Changing a minibinder against a Sapientia aquatica regulator

The target is an AraC family transcriptional regulator from Sapientia aquatica, possibly a single domain of it.

Target sequence: MGAPMQTELKRMQTFRVAGLAVRTKNSDEFDPTKAQIPNLWNAVFTTKALEKIPNQPVSKAVYAVYSHYESDASGEYDLTVGALIDEPSSEFRYVDICPGDYLVFQARGELPAALIQTWGKIWAYFVQRPELVRSFQTDFEHYVGAQAVDVYIGITSNT

Starting binder: FDFEKIYKIAKSKPKVEKIASILKNKYKGDKEKFEKVFDKFLKKLLDTDDDDDIEKLLEEVLKQ

Backbone model:
């Protein structure tokens, strides 16, 4: 980890992402016979799920939301891949972003490397700063463009 | 979005997190050792699609 990672503190209001979801844990994802996340993304692409989500805002950005953590990164969690919706839908599973403080990490450059490196730098960032405590409520990736993903990590706050 | 790129991210992110968690426990309190060893895994993960190479490196590290 060379140069310092740039990050921004943002206070987020709740918003809703609707799409396809799985419940998994990282130990299962490390095992290719149990992994579900690659299949989730494959289902998103092959079923064209993002095109079918109603009430999307004009931007139609893709979100991947990690939620419902059993504990921390080592436990079970949900992953929802989908789009922002303005109003509730009875047709799609959805997740609400926990309102609160987030550290934002920008992945810029060629994918997949830029995003994989960014996740690695995020872990190193928190190892170096043990006073920062992840909330493990919701975390998310906002796919801004072909070479741009913003990663939001929820943290506990003094306020 | 390129499906192949997203598929690689989906396969890799859980591996990054599991490796980081294991190394954090192994090198508890030694931030420099954590970073040095973790950087080897990140480089390996970016250079290869072969999970056997990653598992072999992890076995070698855990034996030390």
């Amino acid at each position: 980890m060379g140069a310092p990672m740039q990050t921004e503190l943002k206070r987020m209001q709740t918003f809703r992402v609707a799409g396809l979801a799985v419940r998994t844990k990282n130990s299962d994802e490390f095992d290719p016979t149990k992994a579900q996340i690659p299949n989730l993304w494959n289902a998103v692409f092959t079923t064209k799920a993002l095109e079918k989500i109603p009430n999307q805002p004009v931007s139609k950005a893709v979100y991947a939301v990690y939620s419902h953590y059993e504990s921390d990164a080592s436990g079970e969690y949900d992953l929802t891949v989908g789009a922002l919706i303005d109003e509730p839908s009875s047709e799609f599973r959805y997740v609400d972003i926990c309102p609160g403080d987030y550290l934002v990490f920008q992945a810029r450059g060629e994918l997949p490397a830029a995003l994989i490196q960014t996740w690695g730098k995020i872990w190193a960032y928190f190892v170096q700063r043990p006073e920062l405590v992840r909330s493990f409520q919701t975390d998310f990736e906002h796919y801004v463009g072909a070479q741009a993903v913003d990663v939001y990590i929820g943290i506990t706050s003094n306020t | 979005f390129d499906f192949e790129k997203i598929y690689k991210i989906a396969k890799s992110k859980p591996k990054v997190e599991k490796i980081a968690s294991i190394l954090k426990n192994k090198y508890k309190g030694d931030k420099e050792k954590f970073e040095k060893v973790f950087d080897k895994f990140l480089k390996k993960l970016l250079d290869t699609d072969d999970d056997d190479d990653i598992e072999k490196l992890l076995e070698e590290v855990l034996k030390q």

All structures here, and all verdicts on whether a change helps or hurts binding, come from computation rather than measurement.

The first candidate carries p.Lys11Met and p.Glu17Ile. Binder Lys11 rests on target Pro38, while Glu17 hydrogen-bonds to target Asn26 and Trp123. If both are introduced, the predicted verdict is severe impairment, so the start remains the template, the best design so far. Met11 adds contact with target Pro32, but Ile17 cannot hydrogen-bond through its side chain, a plausible part of the cost.

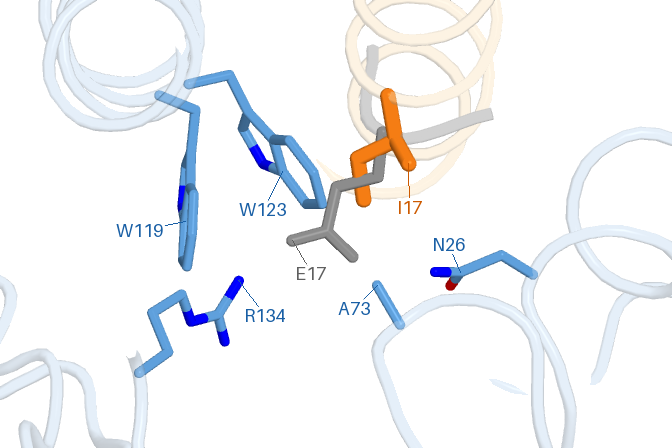
Here p.Glu17Ile is shown near target Asn26 and Trp123, with the old side chain gray, the new one orange and target residues blue. Dashes in these pictures mark polar contacts in a single prediction; the text goes by what most predictions agree on, which may be fewer bonds.

Next come p.Tyr7Leu and p.Lys15Met, where the old residues touch target Pro38 and Phe30, respectively. Through this pair, predicted affinity falls. Both replacements keep their partners, so the local contacts explain little, though binder Glu17 loses its bond to target Trp123.

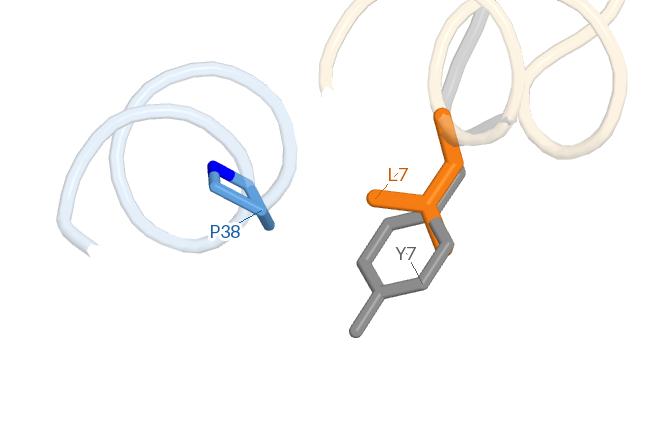
The change p.Tyr7Leu is shown beside target Pro38.

Binder Lys31, in the second helix, hydrogen-bonds to the backbone of target Gln128. The change p.Lys31Met likely makes a looser binder than the template. Methionine touches target Val127 and Gln128 but has no charged tip. That bond goes, as does the one from binder Glu17 to target Trp123, and either loss may matter.

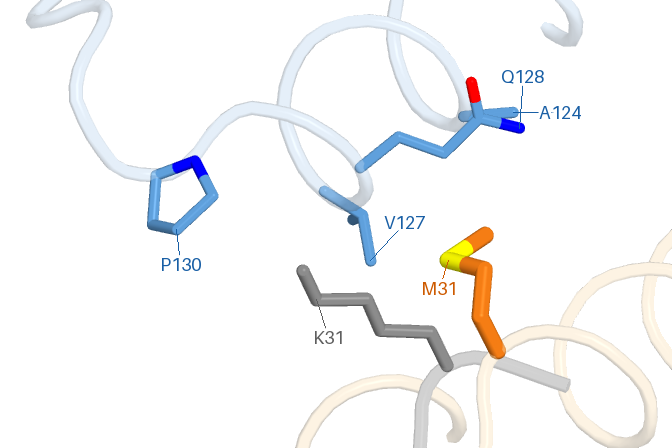
The change p.Lys31Met is shown with target Val127 and Gln128.

The next candidate has only p.Glu17Tyr, replacing the partner of target Asn26 and Trp123. With it, predicted affinity falls. The ring lies against both residues and target Ala73 but makes neither hydrogen bond. As with isoleucine, packing seems a poor substitute for the carboxylate.

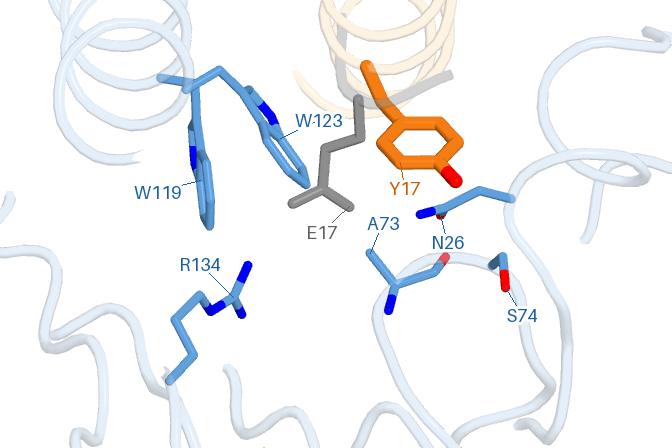
The change p.Glu17Tyr is shown among target Asn26, Ala73 and Trp123.

Now p.Ala20Asp and p.Lys31Arg alter residues that touch target Trp123 and Gln128, respectively. If they are introduced, the computed verdict is heavy impairment. The complex cannot be modelled with confidence, so the new contacts are unknown. Pressing an aspartate against tryptophan could be costly, but the arginine may share the blame.

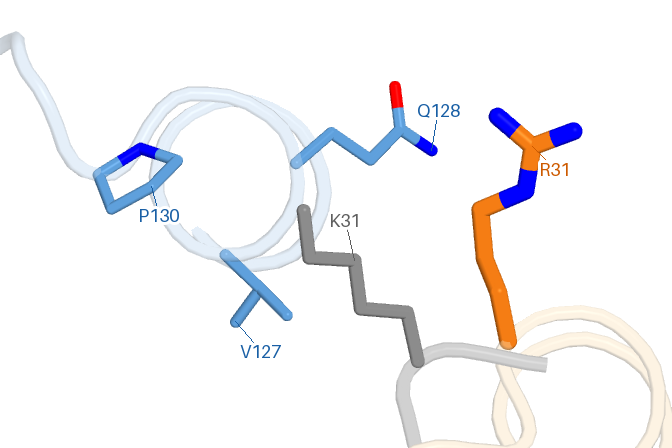
The change p.Lys31Arg is shown near target Val127, Gln128 and Pro130.

Another candidate pairs p.Ala10Gly with p.Lys18His. Binder Ala10 sits on target Ile37 and Pro38, and Lys18 on target Phe30. Through these changes predicted affinity rises, and this becomes the template. Gly10 only grazes the target, while His18 meets target Asn26, Ser27 and Phe30. Removing lysine or letting the first helix resettle might help, but the two changes cannot be separated.

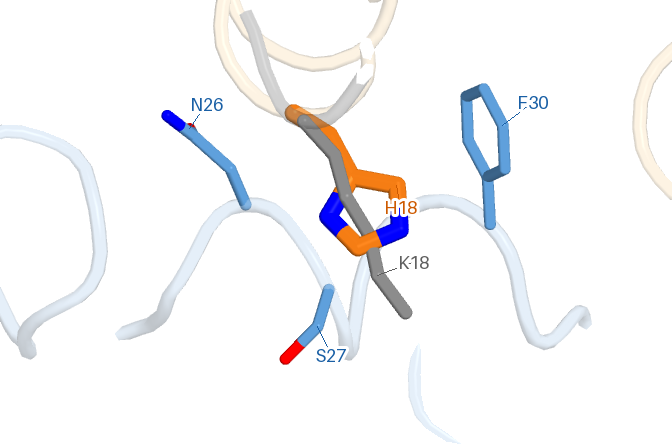
The change p.Lys18His is shown with target Asn26, Ser27 and Phe30.

Binder Val16 lies against target Ile116 and Trp119, and Ile19 against target Phe30. Together, p.Val16Met and p.Ile19Pro likely make a much looser binder. Met16 trades Ile116 for target Trp123, and binder Glu17 loses a salt bridge to target Arg134. Pro19 still touches Phe30, but proline lacks the backbone hydrogen a helix needs and may distort it.

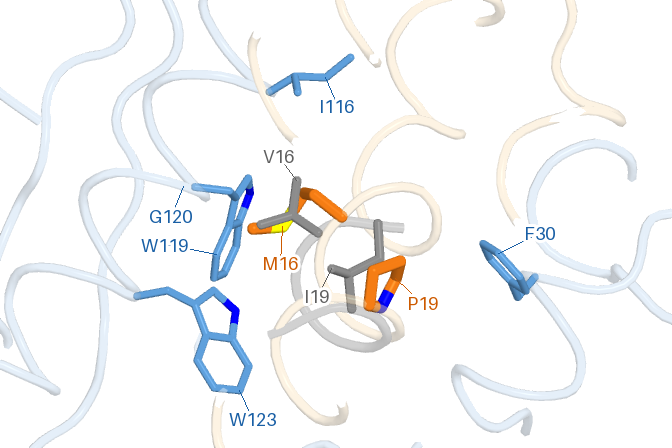
The changes p.Val16Met and p.Ile19Pro are shown with target Phe30, Ile116, Trp119 and Trp123.

The pair p.Phe34Leu and p.Ile54Val trims residues touching target Val127 and Phe30, respectively. With them, expected affinity falls. Both contacts survive, so the cause is unclear, though smaller side chains may fill the interface or the binder's core less well.

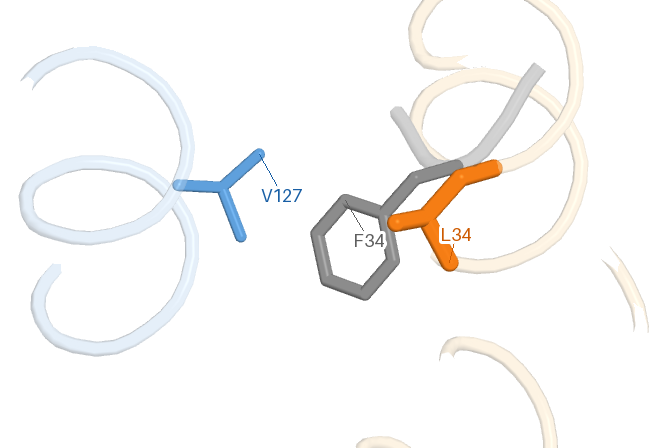
The change p.Phe34Leu is shown beside target Val127.

Next are p.Ser12Asn and p.Leu42Arg. Binder Ser12 contacts target Leu115 and Ile116, and Leu42 covers target Gly120. If both are introduced, the predicted verdict is essentially no change, and the template stays. Asn12 keeps Ile116, while Arg42 merely brushes the surface. Contacts gained at the binder's N-terminus may offset the losses.

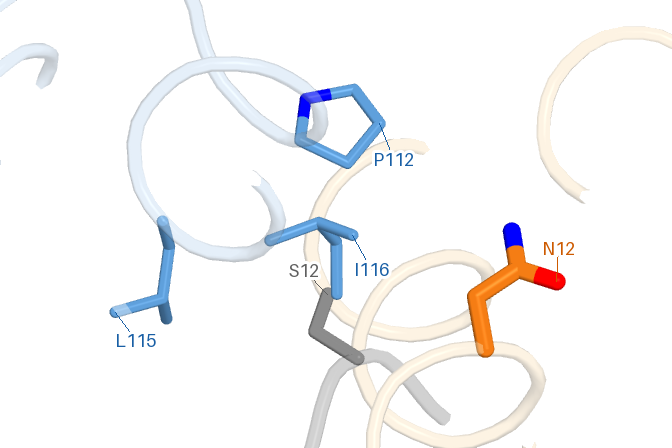
The change p.Ser12Asn is shown near target Leu115 and Ile116.

The changes p.Val16Trp and p.Lys31Asn replace a valine on target Ile116 and Trp119 and a lysine now on target Val127 and Gln128. Through them, predicted affinity drops sharply. Trp16 additionally reaches target Trp123, and Asn31 bonds to the Val127 backbone. Position 16 may have little room for bulk, although neither larger residue has been tried alone.

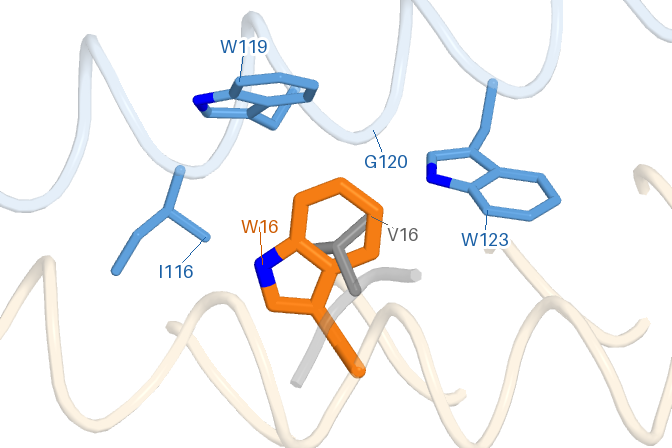
The change p.Val16Trp is shown among target Ile116, Trp119 and Trp123.

Binder Lys15 leans on target Phe30. The single change p.Lys15Tyr likely makes a tighter binder, and it joins the template. Tyrosine keeps the same partner, and a flat ring plausibly suits this aromatic surface better than a flexible chain such as lysine or the earlier methionine.

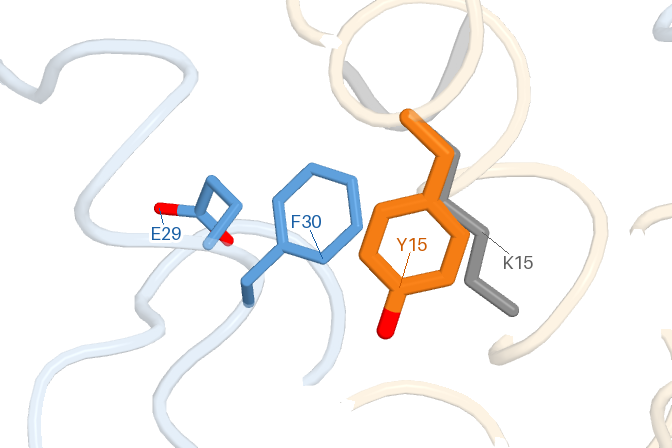
The change p.Lys15Tyr is shown with target Glu29 and Phe30.

Now take p.Ile9Val and p.Lys13Ala. Binder Ile9 touches target Leu111, Pro112 and Tyr143, while Lys13 bonds to target Asn26 and touches Tyr66 and Trp119. With both, predicted affinity stays about where it was, and neither is kept. The shorter residues retain those packing partners, which suggests that the lost lysine bond is dispensable.

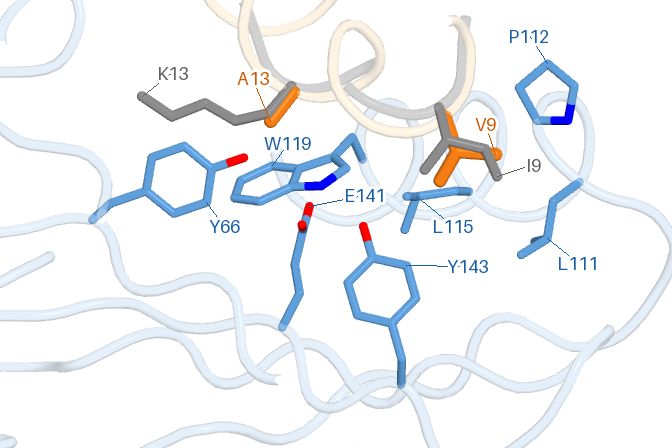
The changes p.Lys13Ala and p.Ile9Val are shown with target Tyr66, Leu111, Trp119 and Tyr143.

The next pair is p.Lys5Gln and p.Glu35Met. Binder Lys5 touches target Leu111, and Glu35 hydrogen-bonds to target Gln128. If they are introduced, the computed verdict is no real change, leaving the template as it is. Gln5 has no lasting contact and Met35 shifts to target Ala124, so the old interactions may be minor or compensated.

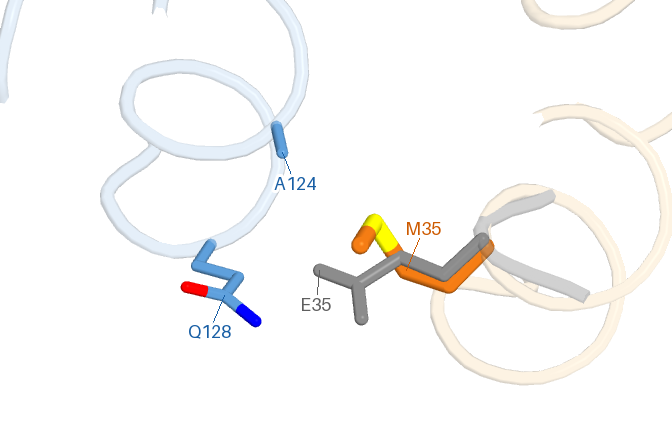
The change p.Glu35Met is shown near target Ala124 and Gln128.

Then come p.His18Lys and p.Leu46Ile. Binder His18 contacts target Asn26, Ser27 and Phe30, and Leu46 contacts target Ala113, Ile116 and Gln117. Through this pair, predicted affinity falls steeply. Ile46 keeps all its partners while Lys18 retains only Phe30, which casts suspicion on the lysine.

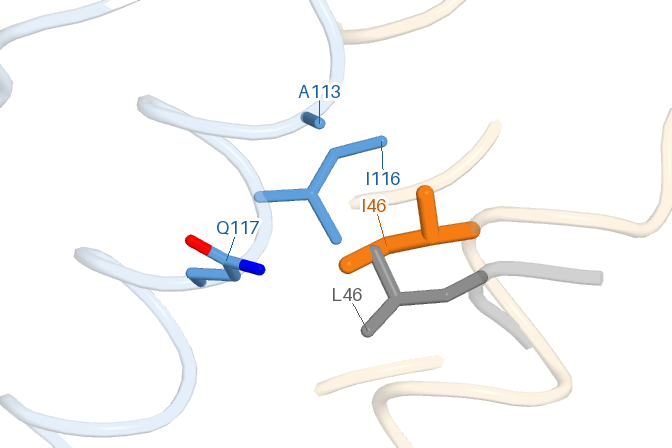
The change p.Leu46Ile is shown with target Ala113, Ile116 and Gln117.

Binder Tyr7 rests on target Pro38, and Pro14 on target Asn26, Glu29 and Ile37. Together, p.Tyr7Gln and p.Pro14Ala likely make a tighter binder, and both enter the template. Gln7 keeps Pro38, and Ala14 gives up Ile37. Binder Lys11 now reaches Ile37 and bonds to the Glu29 backbone. Removing a mid-helix proline may improve the helix's fit, though the glutamine could also contribute.

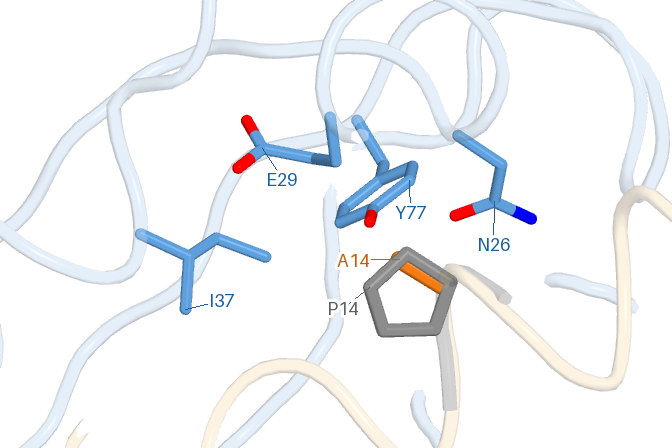
The change p.Pro14Ala is shown with target Asn26, Glu29 and Ile37.

Here p.Leu46Ile comes alone, again replacing the leucine on target Ala113, Ile116 and Gln117. With it, predicted affinity holds steady, and the template keeps leucine. Isoleucine covers the same patch. Although the template has since changed, this points to Lys18 as the main cause of the earlier steep fall.

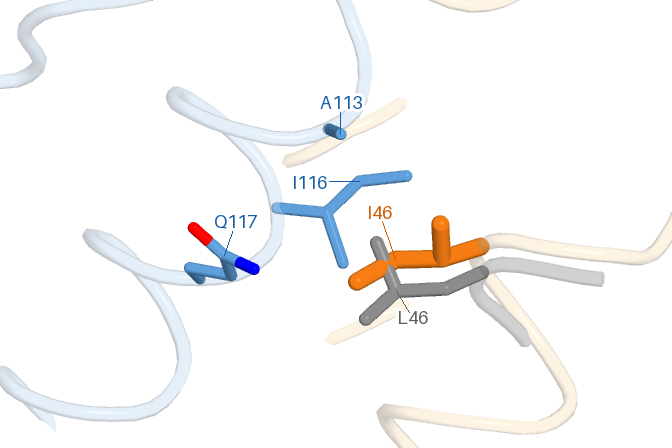
The lone change p.Leu46Ile is shown against target Ala113, Ile116 and Gln117.

Binder Asp51, in the third helix, touches target Pro32. If p.Asp51Val is introduced, the predicted verdict is impairment. Valine makes no stable contact with the target. Losing Pro32 may matter, or aspartate may better support the start of this helix.

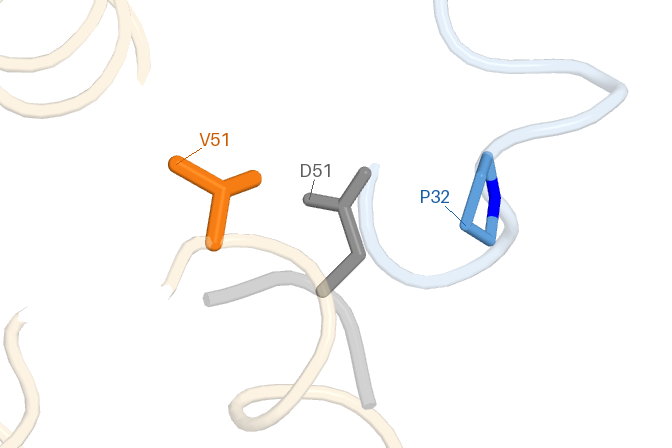
The change p.Asp51Val is shown near target Pro32.

Another candidate combines p.His18Gly and p.Phe38Leu. Binder His18 meets target Asn26, Ser27 and Phe30, and Phe38 meets target Gly120 and Trp123. Through these changes predicted affinity hardly moves, and neither is adopted. Gly18 makes only glancing contact, and Leu38 loses Trp123, which binder Lys24 and Phe34 pick up. Avoiding lysine at position 18 may therefore matter more than having histidine.

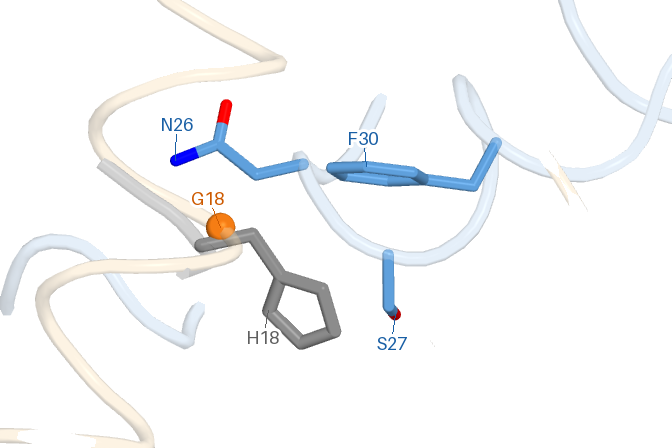
The change p.His18Gly is shown with target Asn26, Ser27 and Phe30.

The best design overall carries p.Tyr7Gln, p.Ala10Gly, p.Pro14Ala, p.Lys15Tyr and p.Lys18His. It has a confidently modelled interface and is predicted to bind far better than the start.

Final binder: FDFEKIQKIGKSKAYVEHIASILKNKYKGDKEKFEKVFDKFLKKLLDTDDDDDIEKLLEEVLKQ

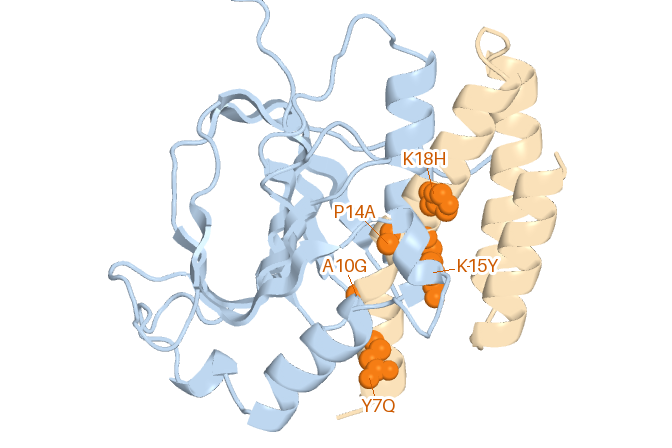
The final complex is shown with the target pale blue, the binder pale orange and side chains that differ from the start as orange spheres.

Against this target, the predictions favor a proline-free first helix laid across largely hydrophobic surfaces. Target Phe30 is best served by an aromatic ring at binder position 15, with Ile19 and Ile54 nearby. Binder Glu17 supplies the polar anchor to target Asn26, Trp123 and Arg134. Compact Val16 and Ala20 appear to suit target Ile116, Trp119 and Trp123, though the evidence comes from paired changes. Beyond that helix, the models favor keeping binder Lys31 and Phe34 by target Val127, leucine or isoleucine at 46 over target Ile116, and Asp51 by target Pro32.

Binder positions 5, 9, 12, 13, 35, 38 and 42 seem more tolerant, at least in the pairs tried. The predictions argue against hydrophobic replacements for Glu17, Lys31 or Asp51, and more tentatively against lysine at 18, bulk at 16 and a charge at 20.